The binder covered a surface of Regulator of ribonuclease activity B from Balneolaceae made up of one face of a β-sheet, the strand at its edge and a neighbouring helix near the N-terminus. Aromatic and acidic side chains were interspersed across this surface. The binder was a 123-residue nanobody, numbered sequentially rather than by an antibody scheme.

Target sequence: MKRSENINQEVVNNITRFGGDLDEERPVDFFLYFPSEYAAVQVEVELINLRFYTEVRYDELTEDWGLFANKKMNVTTERLEDIGNWMEQLANKYGGQYDGWGTVI

Starting nanobody: QVQLVESGGGLVQAGGSLRLSCAASGFIFISGLRGWYRQAPGKEREFVAAIRYGGEYPYYADSVKGRFTISRDNAKNTVYLQMNSLKPEDTAVYYCAVRYGFGLLGEDGKGYWGQGTQVTVSS

The two are predicted to dock like this:
Amino acid sequence: MKRSENINQEVVNNITRFGGDLDEERPVDFFLYFPSEYAAVQVEVELINLRFYTEVRYDELTEDWGLFANKKMNVTTERLEDIGNWMEQLANKYGGQYDGWGTVI
Amino acid sequence: QVQLVESGGGLVQAGGSLRLSCAASGFIFISGLRGWYRQAPGKEREFVAAIRYGGEYPYYADSVKGRFTISRDNAKNTVYLQMNSLKPEDTAVYYCAVRYGFGLLGEDGKGYWGQGTQVTVSS
């Protein structure tokens, strides 16, 4: 089992444990980071075309550019692993990195 | 909910070393910064070190660069702070902290804090 799969499953389990309903679509947040605003915007355009809500912001603590992406979806460990792998590849194309996901209850 | 448990604090002579650990549980997210802040008596809490879940690049306060090393084990959801060449000025309560995402999106970057572990460096 990949290390990311284990952590994703733990978070999915916690969603149910704390009263979330995985049978319904829920808002899911994704975070990526880039060395420049230009790089973040290149990825942002692709995510907008895939119907994510997005925001680009400078992160003063880490002194780099964050890309927030949000979309409603059904949350399963497999789906989040697949999206994470895809987002990591997309971010790496522009010198950035995927930093994982989160949701709300 | 989110729980952060620190360990590894204690009393050490100047020039010595300590290793702090912080185990995390109960997250509904994996993104964000994992790190350490410290607070000496009568002073404000200050940043020490942080590392992202997804990145390999650590961040350090200038006062600890070259002496402290942060690392992580994502499979154990644990971060470590290796503190070498300790000075009396490093005496503080060290708090494990987790920041969700980059903390600026619609809310004040919700932070999660441990109860703290005392580090005392004697001269």
């Amino acid at each position: 089992m990949k290390r990311s799969e284990n952590i994703n499953q733990e978070v999915v389990n916690n969603i149910t444990r704390f009263g979330g309903d995985l049978d319904e679509e829920r808002p899911v947040d994704f975070f990526l980071y880039f060395p420049s605003e230009y790089a973040a915007v290149q990825v942002e355009v692709e995510l907008i075309n895939l119907r994510f809500y997005t925001e680009v912001r400078y992160d003063e603590l880490t002194e780099d550019w964050g890309l927030f992406a949000n979309k409603k979806m059904n949350v399963t460990t497999e789906r989040l692993e697949d999206i994470g792998n895809w987002m990591e590849q997309l971010a790496n194309k522009y010198g950035g990195q995927y930093d994982g996901w989160g949701t709300v209850i | 909910q989110v729980q952060l448990v620190e360990s590894g604090g204690g009393l050490v002579q100047a020039g010595g070393s300590l290793r702090l650990s912080c185990a995390a549980s109960g997250f509904i997210f994996i993104s964000g910064l994992r790190g350490w802040y410290r607070q000496a008596p009568g002073k404000e809490r200050e940043f020490v070190a942080a590392i992202r879940y997804g990145g390999e690049y650590p961040y350090y306060a200038d006062s600890v660069k070259g002496r402290f090393t942060i690392s992580r084990d994502n499979a154990k959801n644990t971060v470590y702070l290796q503190m070498n060449s300790l000075k009396p000025e490093d005496t503080a309560v060290y708090y494990c902290a987790v920041r969700y995402g980059f903390g600026l999106l619609g809310e004040d970057g919700k932070g999660y804090w441990g109860q703290g572990t005392q580090v005392t460096v004697s001269s």

All structures and outcomes were computed rather than measured, with the effect of each mutation inferred from the predicted interface. Each mutant was made from, and compared with, the best design at that point, called the parent sequence.

F102Y added a hydroxyl to a CDR3 ring that packed against target F31, Y33, R57, G66 and F68. The mutation was predicted to be harmless, but brought no gain and was not kept. The tyrosine only grazed target Y33, R57 and D59, and the contacts did not explain why this looser fit cost nothing.

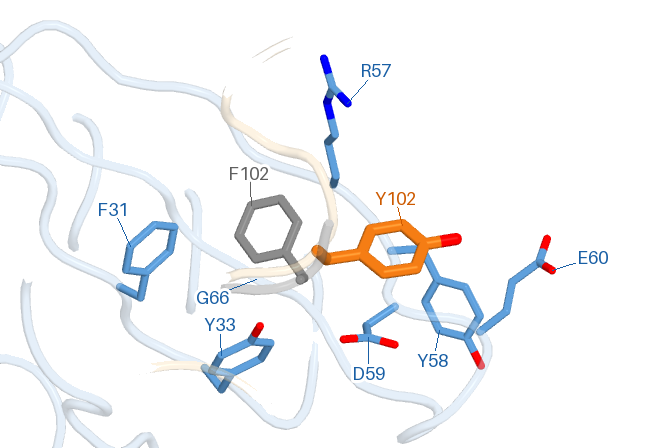
F102Y is shown near target F31, Y33 and R57, with the old side chain gray, the new one orange and target residues blue. Throughout, dashed lines are the polar contacts of just the one model drawn; a bond that most other predictions lack is treated as absent in the text.

R52E and E56T both lay in CDR2. Binder R52 formed a salt bridge with target D64, hydrogen-bonded to T62 and packed against Y33 and D99, whereas binder E56 brushed target Q97. The mutant scored far below the parent sequence and could not be placed reliably. Charge reversal beside the target's aspartates was the likeliest cause, although E56T may have contributed.

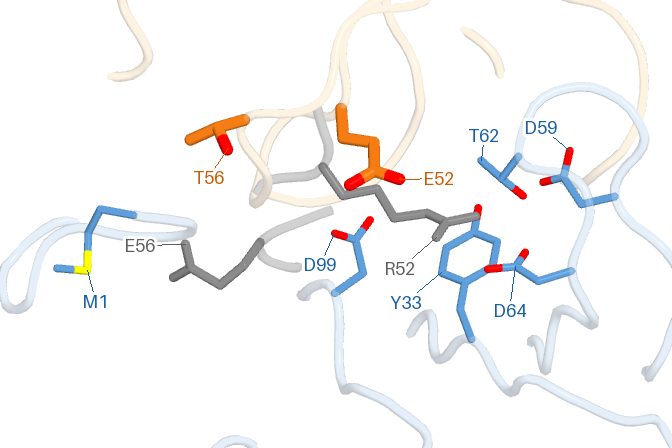
R52E and E56T are shown with target Y33, T62, D64 and D99.

R52Y replaced the same arginine, together with Y100R in CDR3, where the tyrosine hydrogen-bonded to target D29 and lay against F31 and G102. This pair underperformed in silico. With no dependable pose, one could only infer that an arginine elsewhere did not make up for the original salt bridge and aromatic packing.

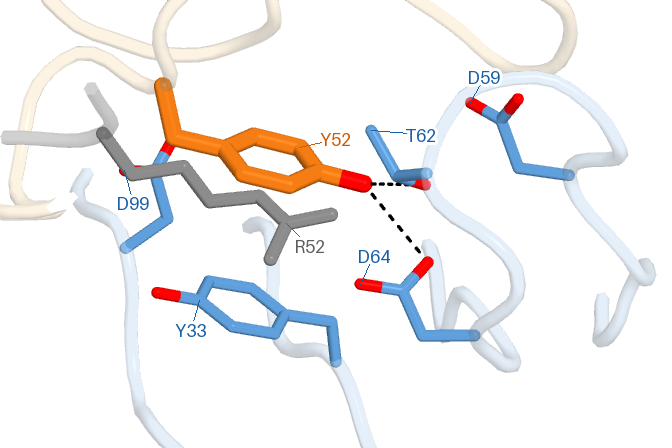
R52Y is shown among target Y33, D59, T62, D64 and D99.

G32A and G106V gave side chains to two binder glycines. G32 in CDR1 hydrogen-bonded through its backbone to target D99, and G106 in CDR3 had no persistent contact. The mutant ranked worse, and its position on the target was uncertain. Either a methyl group near target D99 or a stiffer CDR3 could have been responsible.

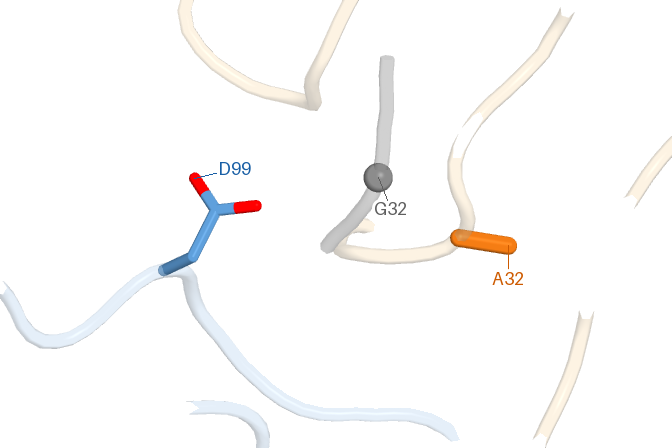
G32A is shown beside target D99.

F27L and I28S altered adjacent CDR1 residues. The backbone of binder F27 bonded to target N14. Binder I28 packed against target N14, I15, F18, V104 and I105 while pairing its backbone with T103. The mutant scored level with the parent sequence, which was retained. Both backbone bonds survived, and the serine added a hydrogen bond to the target T103 backbone, perhaps offsetting packing that had shrunk to I105 alone.

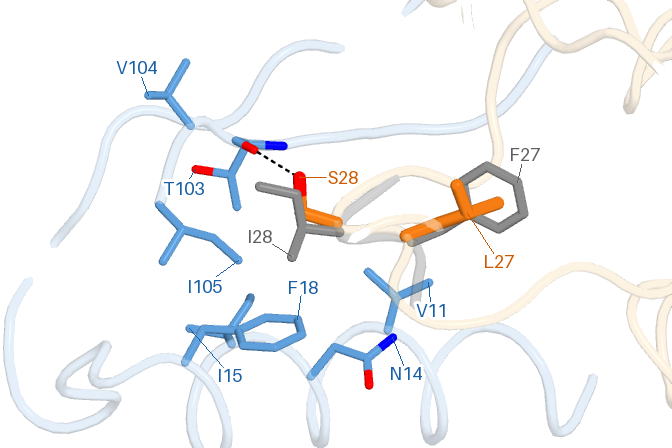
I28S and F27L are shown with target N14, I15, F18, T103 and I105.

I30V shortened a CDR1 side chain that touched target I7, G100 and W101, at a position whose backbone paired with W101. It came with R52G, which removed the binder arginine bridging to target D64. The result was a poorer predicted binder with no well-defined pose. Like the earlier substitutions of that arginine, it suggested a need for the salt bridge, without excluding an effect of the valine.

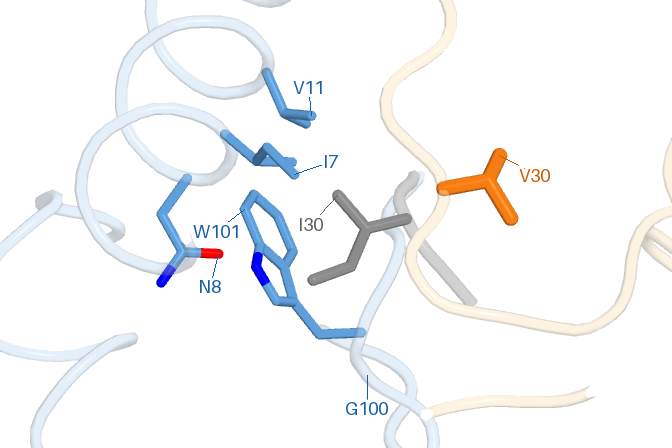
I30V, laid onto the earlier design's pose, is shown near target I7, G100 and W101.

G26M in CDR1 and G55H in CDR2 replaced glycines that skimmed the target, the former at N14 and F18 and the latter at Q97 and D99. The ranking was essentially unchanged, and neither mutation was kept. The methionine packed against target R17 and F18, and the histidine hydrogen-bonded to Q97. These gains may have been cancelled elsewhere, since binder Y53 lost its backbone bond to target D99 and binder I30 left target G100.

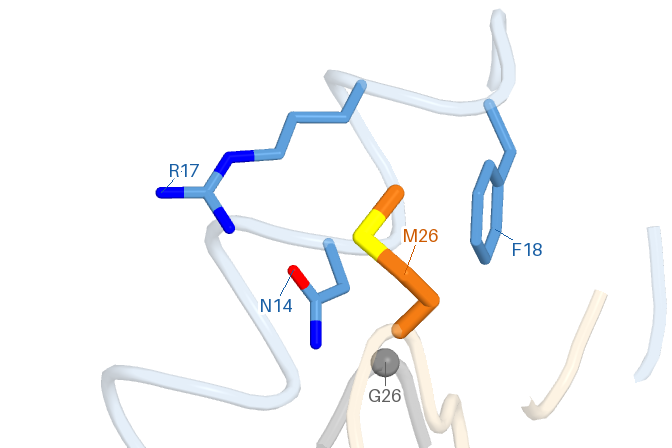
G26M is shown with target N14, R17 and F18.

I28T placed a small polar residue where the binder's isoleucine lay between the target's helix and edge strand. It proved neutral in silico and was set aside. The threonine kept target N14, I15 and I105, lost F18 and V104, and added a hydrogen bond to the T103 backbone. As with serine, a hydroxyl seemed able to stand in for some nonpolar contact.

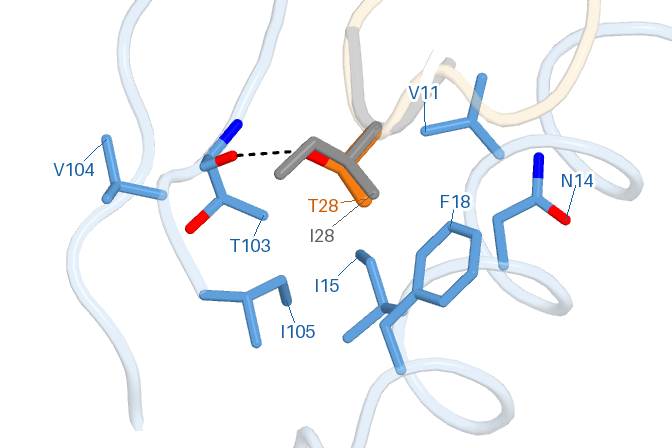
I28T is shown with target N14, I15, T103 and I105.

I30F enlarged the binder residue resting on target I7 and W101, while G54T replaced a CDR2 glycine whose backbone bonded to target D99. Together they were predicted to be harmful. No trustworthy pose emerged, though added bulk at either close approach might have kept the binder's backbone off the edge strand.

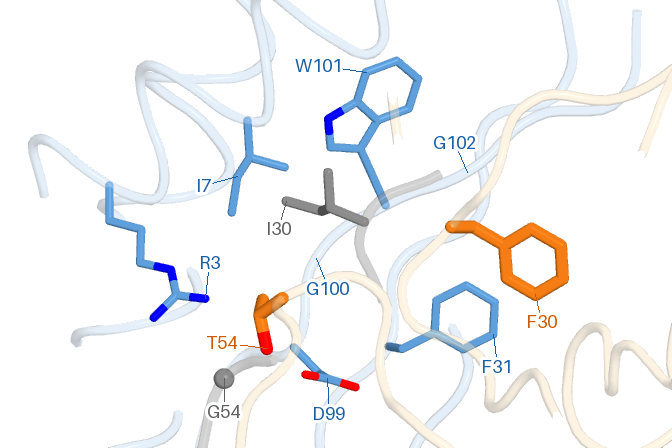
I30F and G54T are shown near target I7, D99, G100 and W101.

G26Y returned to the CDR1 glycine that lightly contacted target N14 and F18. This mutant outperformed the parent sequence in silico and replaced it. The tyrosine packed against target R17 and F18, plausibly because a flat ring suits both an arginine and another aromatic. Methionine had reached the same residues without benefit, so either the ring mattered or the accompanying G55H had masked a gain.

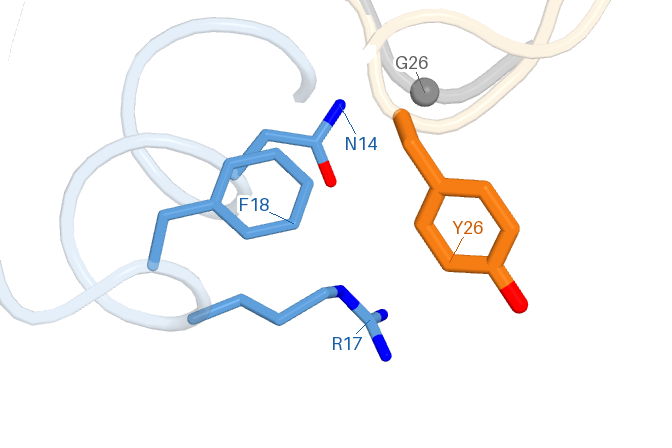
G26Y is shown alongside target N14, R17 and F18.

Y100M and F102I exchanged two CDR3 aromatics for aliphatic residues. Binder Y100 had hydrogen-bonded to target D29 and packed on F31 and G102, and binder F102 had covered target F31, Y33, R57, G66, L67 and F68. The mutant ranked worse. The methionine made only glancing contact and the isoleucine no longer reached target F31 or Y33, suggesting that this part of the sheet preferred at least one of the rings.

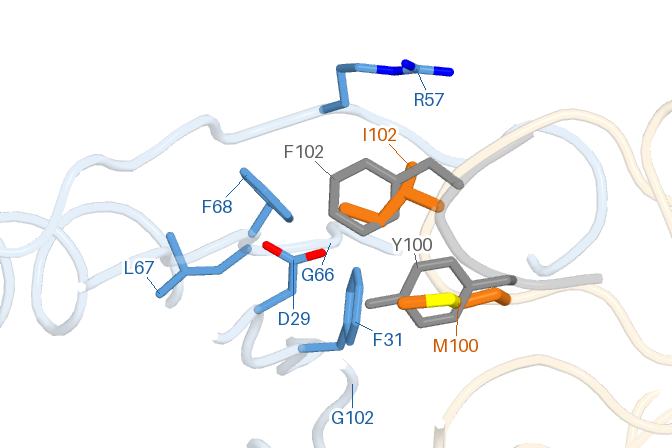
F102I and Y100M are shown with target D29, F31, R57 and F68.

I28L changed the branching of the CDR1 residue then touching target N14, I15 and I105, and Y59H changed a CDR2 ring resting on target T62. The pair scored above the parent sequence, and both mutations were carried forward. The leucine also reached target F18 and V104, the histidine stayed on T62, and binder S31 gained a backbone pairing with target W101. A better-seated CDR1 was a reasonable explanation, but neither mutation was tested alone.

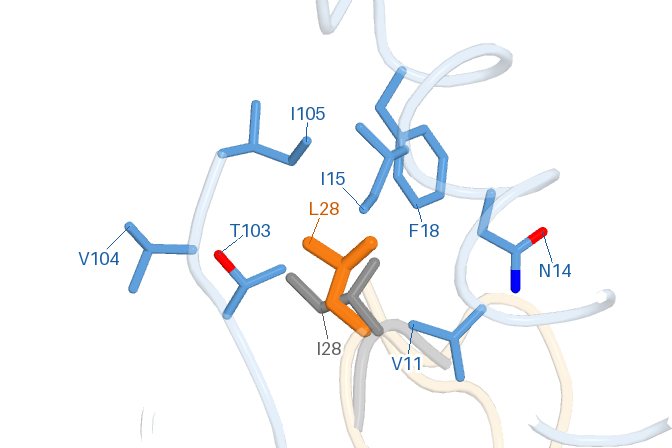
I28L is shown among target N14, I15, F18, V104 and I105.

E107G removed an acidic CDR3 side chain that had no lasting contact with the target. It made no appreciable difference to the prediction and was not adopted. The glycine also stayed clear of the target, consistent with a position outside the interface.

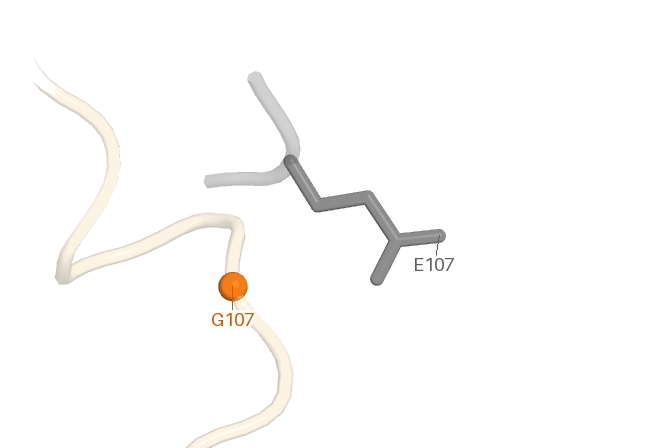
E107G is shown with the old binder laid onto the new pose and no target residue close enough to draw.

L28E and G55D introduced acids at the binder leucine packed around target I15, F18 and V104 and at the binder glycine just reaching target Q97 and D99. This mutant was a poorer predicted binder. The glutamate retained only target I105 and lost the backbone pairing with T103, while the aspartate scarcely met Q97. A charge was probably harder to fit in this largely nonpolar site than a small hydroxyl, and the aspartate may also have been repelled by target D99.

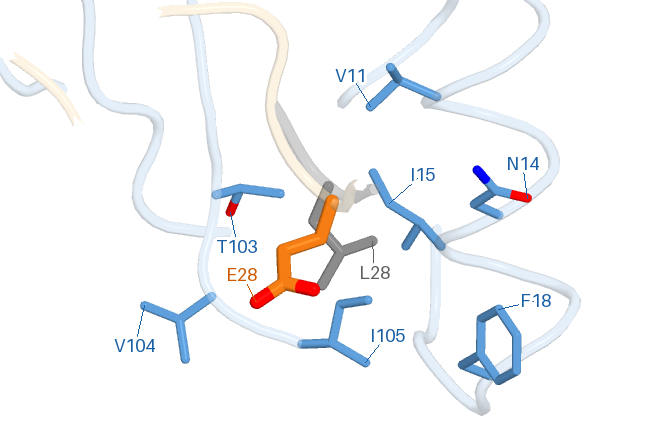
L28E is shown with target I15, F18, T103, V104 and I105.

S31E and L33G were both in CDR1. Binder S31 packed against target F31, G100 and W101 and paired with the W101 backbone, while binder L33 rested on target loop residues L61 and T62. The mutant underperformed by a wide margin in silico. The pose shifted, with the glutamate forming a salt bridge to target R3 and further bonds to W101, and the glycine losing the loop. The new polar contacts apparently did not compensate for the displaced arrangement.

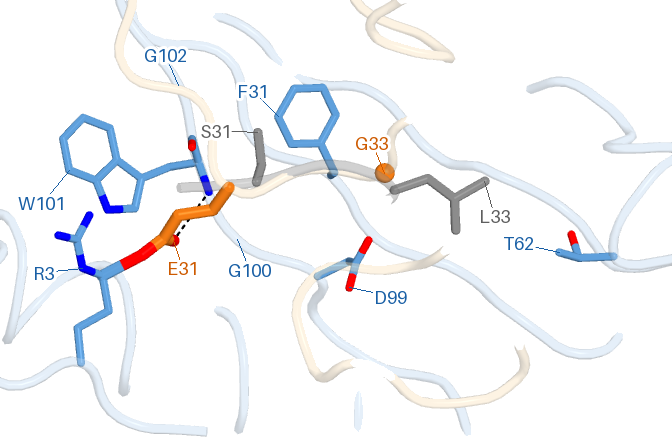
S31E and L33G are shown with target R3, F31, T62 and W101.

Y53M replaced a CDR2 tyrosine that packed against target D99 and G100 and bonded to D99 through its backbone. This single mutation was predicted to be harmful. The methionine made only marginal contact with target D99 and the backbone bond disappeared, so the ring may have helped hold CDR2 against the edge strand.

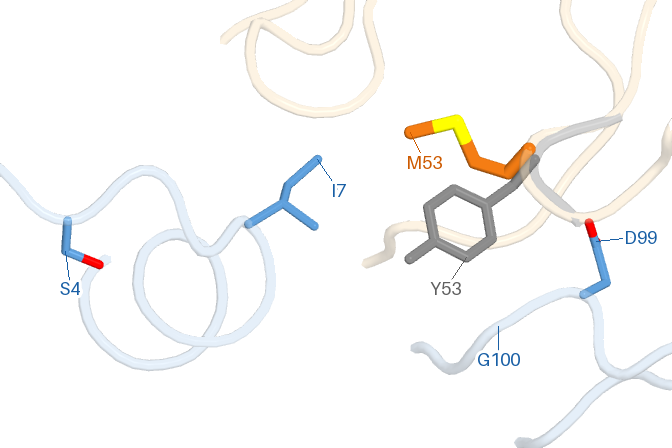
Y53M is shown near target I7, D99 and G100.

L28R and F102S removed the binder leucine beside the target's helix and the binder phenylalanine lying over target F31, Y33 and F68. The mutant ranked far worse. In a shifted pose, the arginine touched only target V104, and the serine hydrogen-bonded to E55 and touched F68. Disrupting two separate nonpolar patches at once probably left the original pose with too little support.

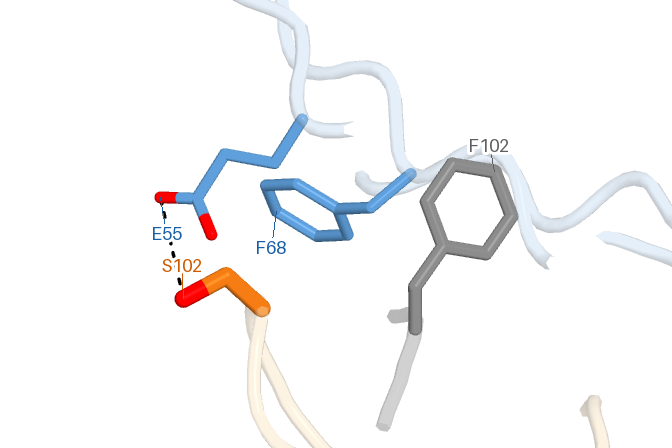
F102S is shown with target E55 and F68, with the old binder laid onto the new pose.

G32D altered the CDR1 glycine whose backbone bonded to target D99, and Y57M altered a CDR2 tyrosine at the fringe of target Q97. The combination scored well below the parent sequence, a large drop. The aspartate lost the backbone bond, the methionine had no stable contact, and binder Y53 came away from target D99 and G100. Together with the alanine mutant, this suggested little room for a side chain at binder position 32, with like-charge repulsion a possible added cost.

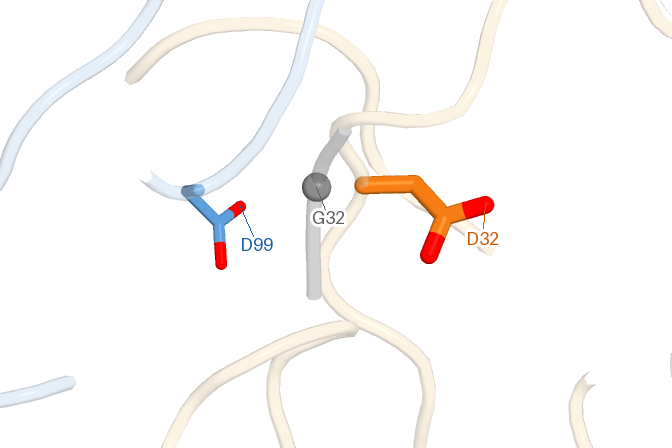
G32D is shown next to target D99.

F29H replaced a CDR1 ring in slight contact with target V11, W101 and G102. R99K replaced a CDR3 arginine that hydrogen-bonded to target Y33 and formed a salt bridge with target D59. The mutant was a better predicted binder, and both mutations were kept. The histidine hydrogen-bonded to target D29 and packed against G102 and T103, whereas the lysine made no regular contact. The histidine was thus the more plausible source of the gain, though it was not isolated, and binder R52 now bridged to target D59 as well as D64.

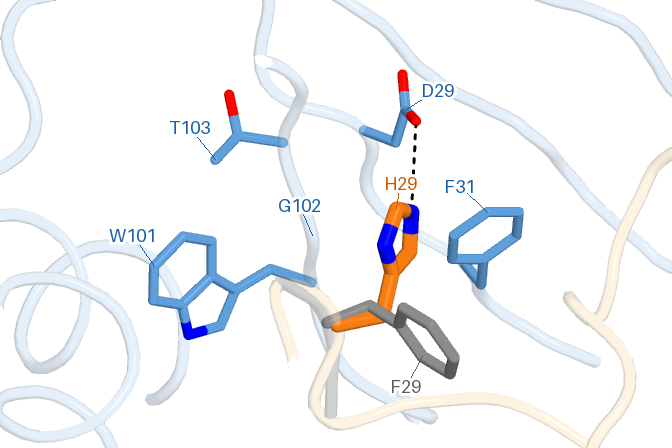
F29H is shown with target D29, W101, G102 and T103.

This mutant, carrying G26Y, I28L, F29H, Y59H and R99K, was the best design overall. It ranked far better than the starting nanobody, and its interface was predicted with moderate confidence.

Final nanobody: QVQLVESGGGLVQAGGSLRLSCAASYFLHISGLRGWYRQAPGKEREFVAAIRYGGEYPHYADSVKGRFTISRDNAKNTVYLQMNSLKPEDTAVYYCAVKYGFGLLGEDGKGYWGQGTQVTVSS

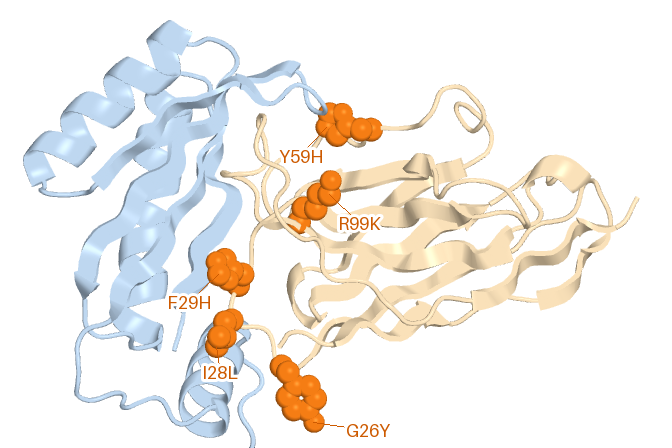
The final complex is shown with the target pale blue, the binder pale orange and side chains that differ from the start as orange spheres.

The predictions favored a binder whose backbone hydrogen-bonded along the target's edge strand, with binder positions 28 and 30 paired to target T103 and W101, and binder G32, Y53 and G54 bonded to target D99. The clearest side-chain preferences, each from a single mutation, were tyrosine over glycine at binder position 26, against target R17 and F18, and tyrosine over methionine at binder position 53. Binder position 28 accepted aliphatic or small hydroxyl-bearing residues, with leucine in the best design.

Evidence from paired mutations was less certain. It favored arginine at binder position 52 facing target D59 and D64, a hydrogen-bonding ring at position 29 near target D29, isoleucine at position 30 against target I7 and W101, leucine at position 33 on the target's L61–T62 loop, and aromatics at positions 100 and 102 over the sheet. The predictions argued against a charge at binder position 28, side chains at binder glycines 32 and 54, acids near the target's aspartates, and giving up nonpolar packing for polar contacts that displaced the pose.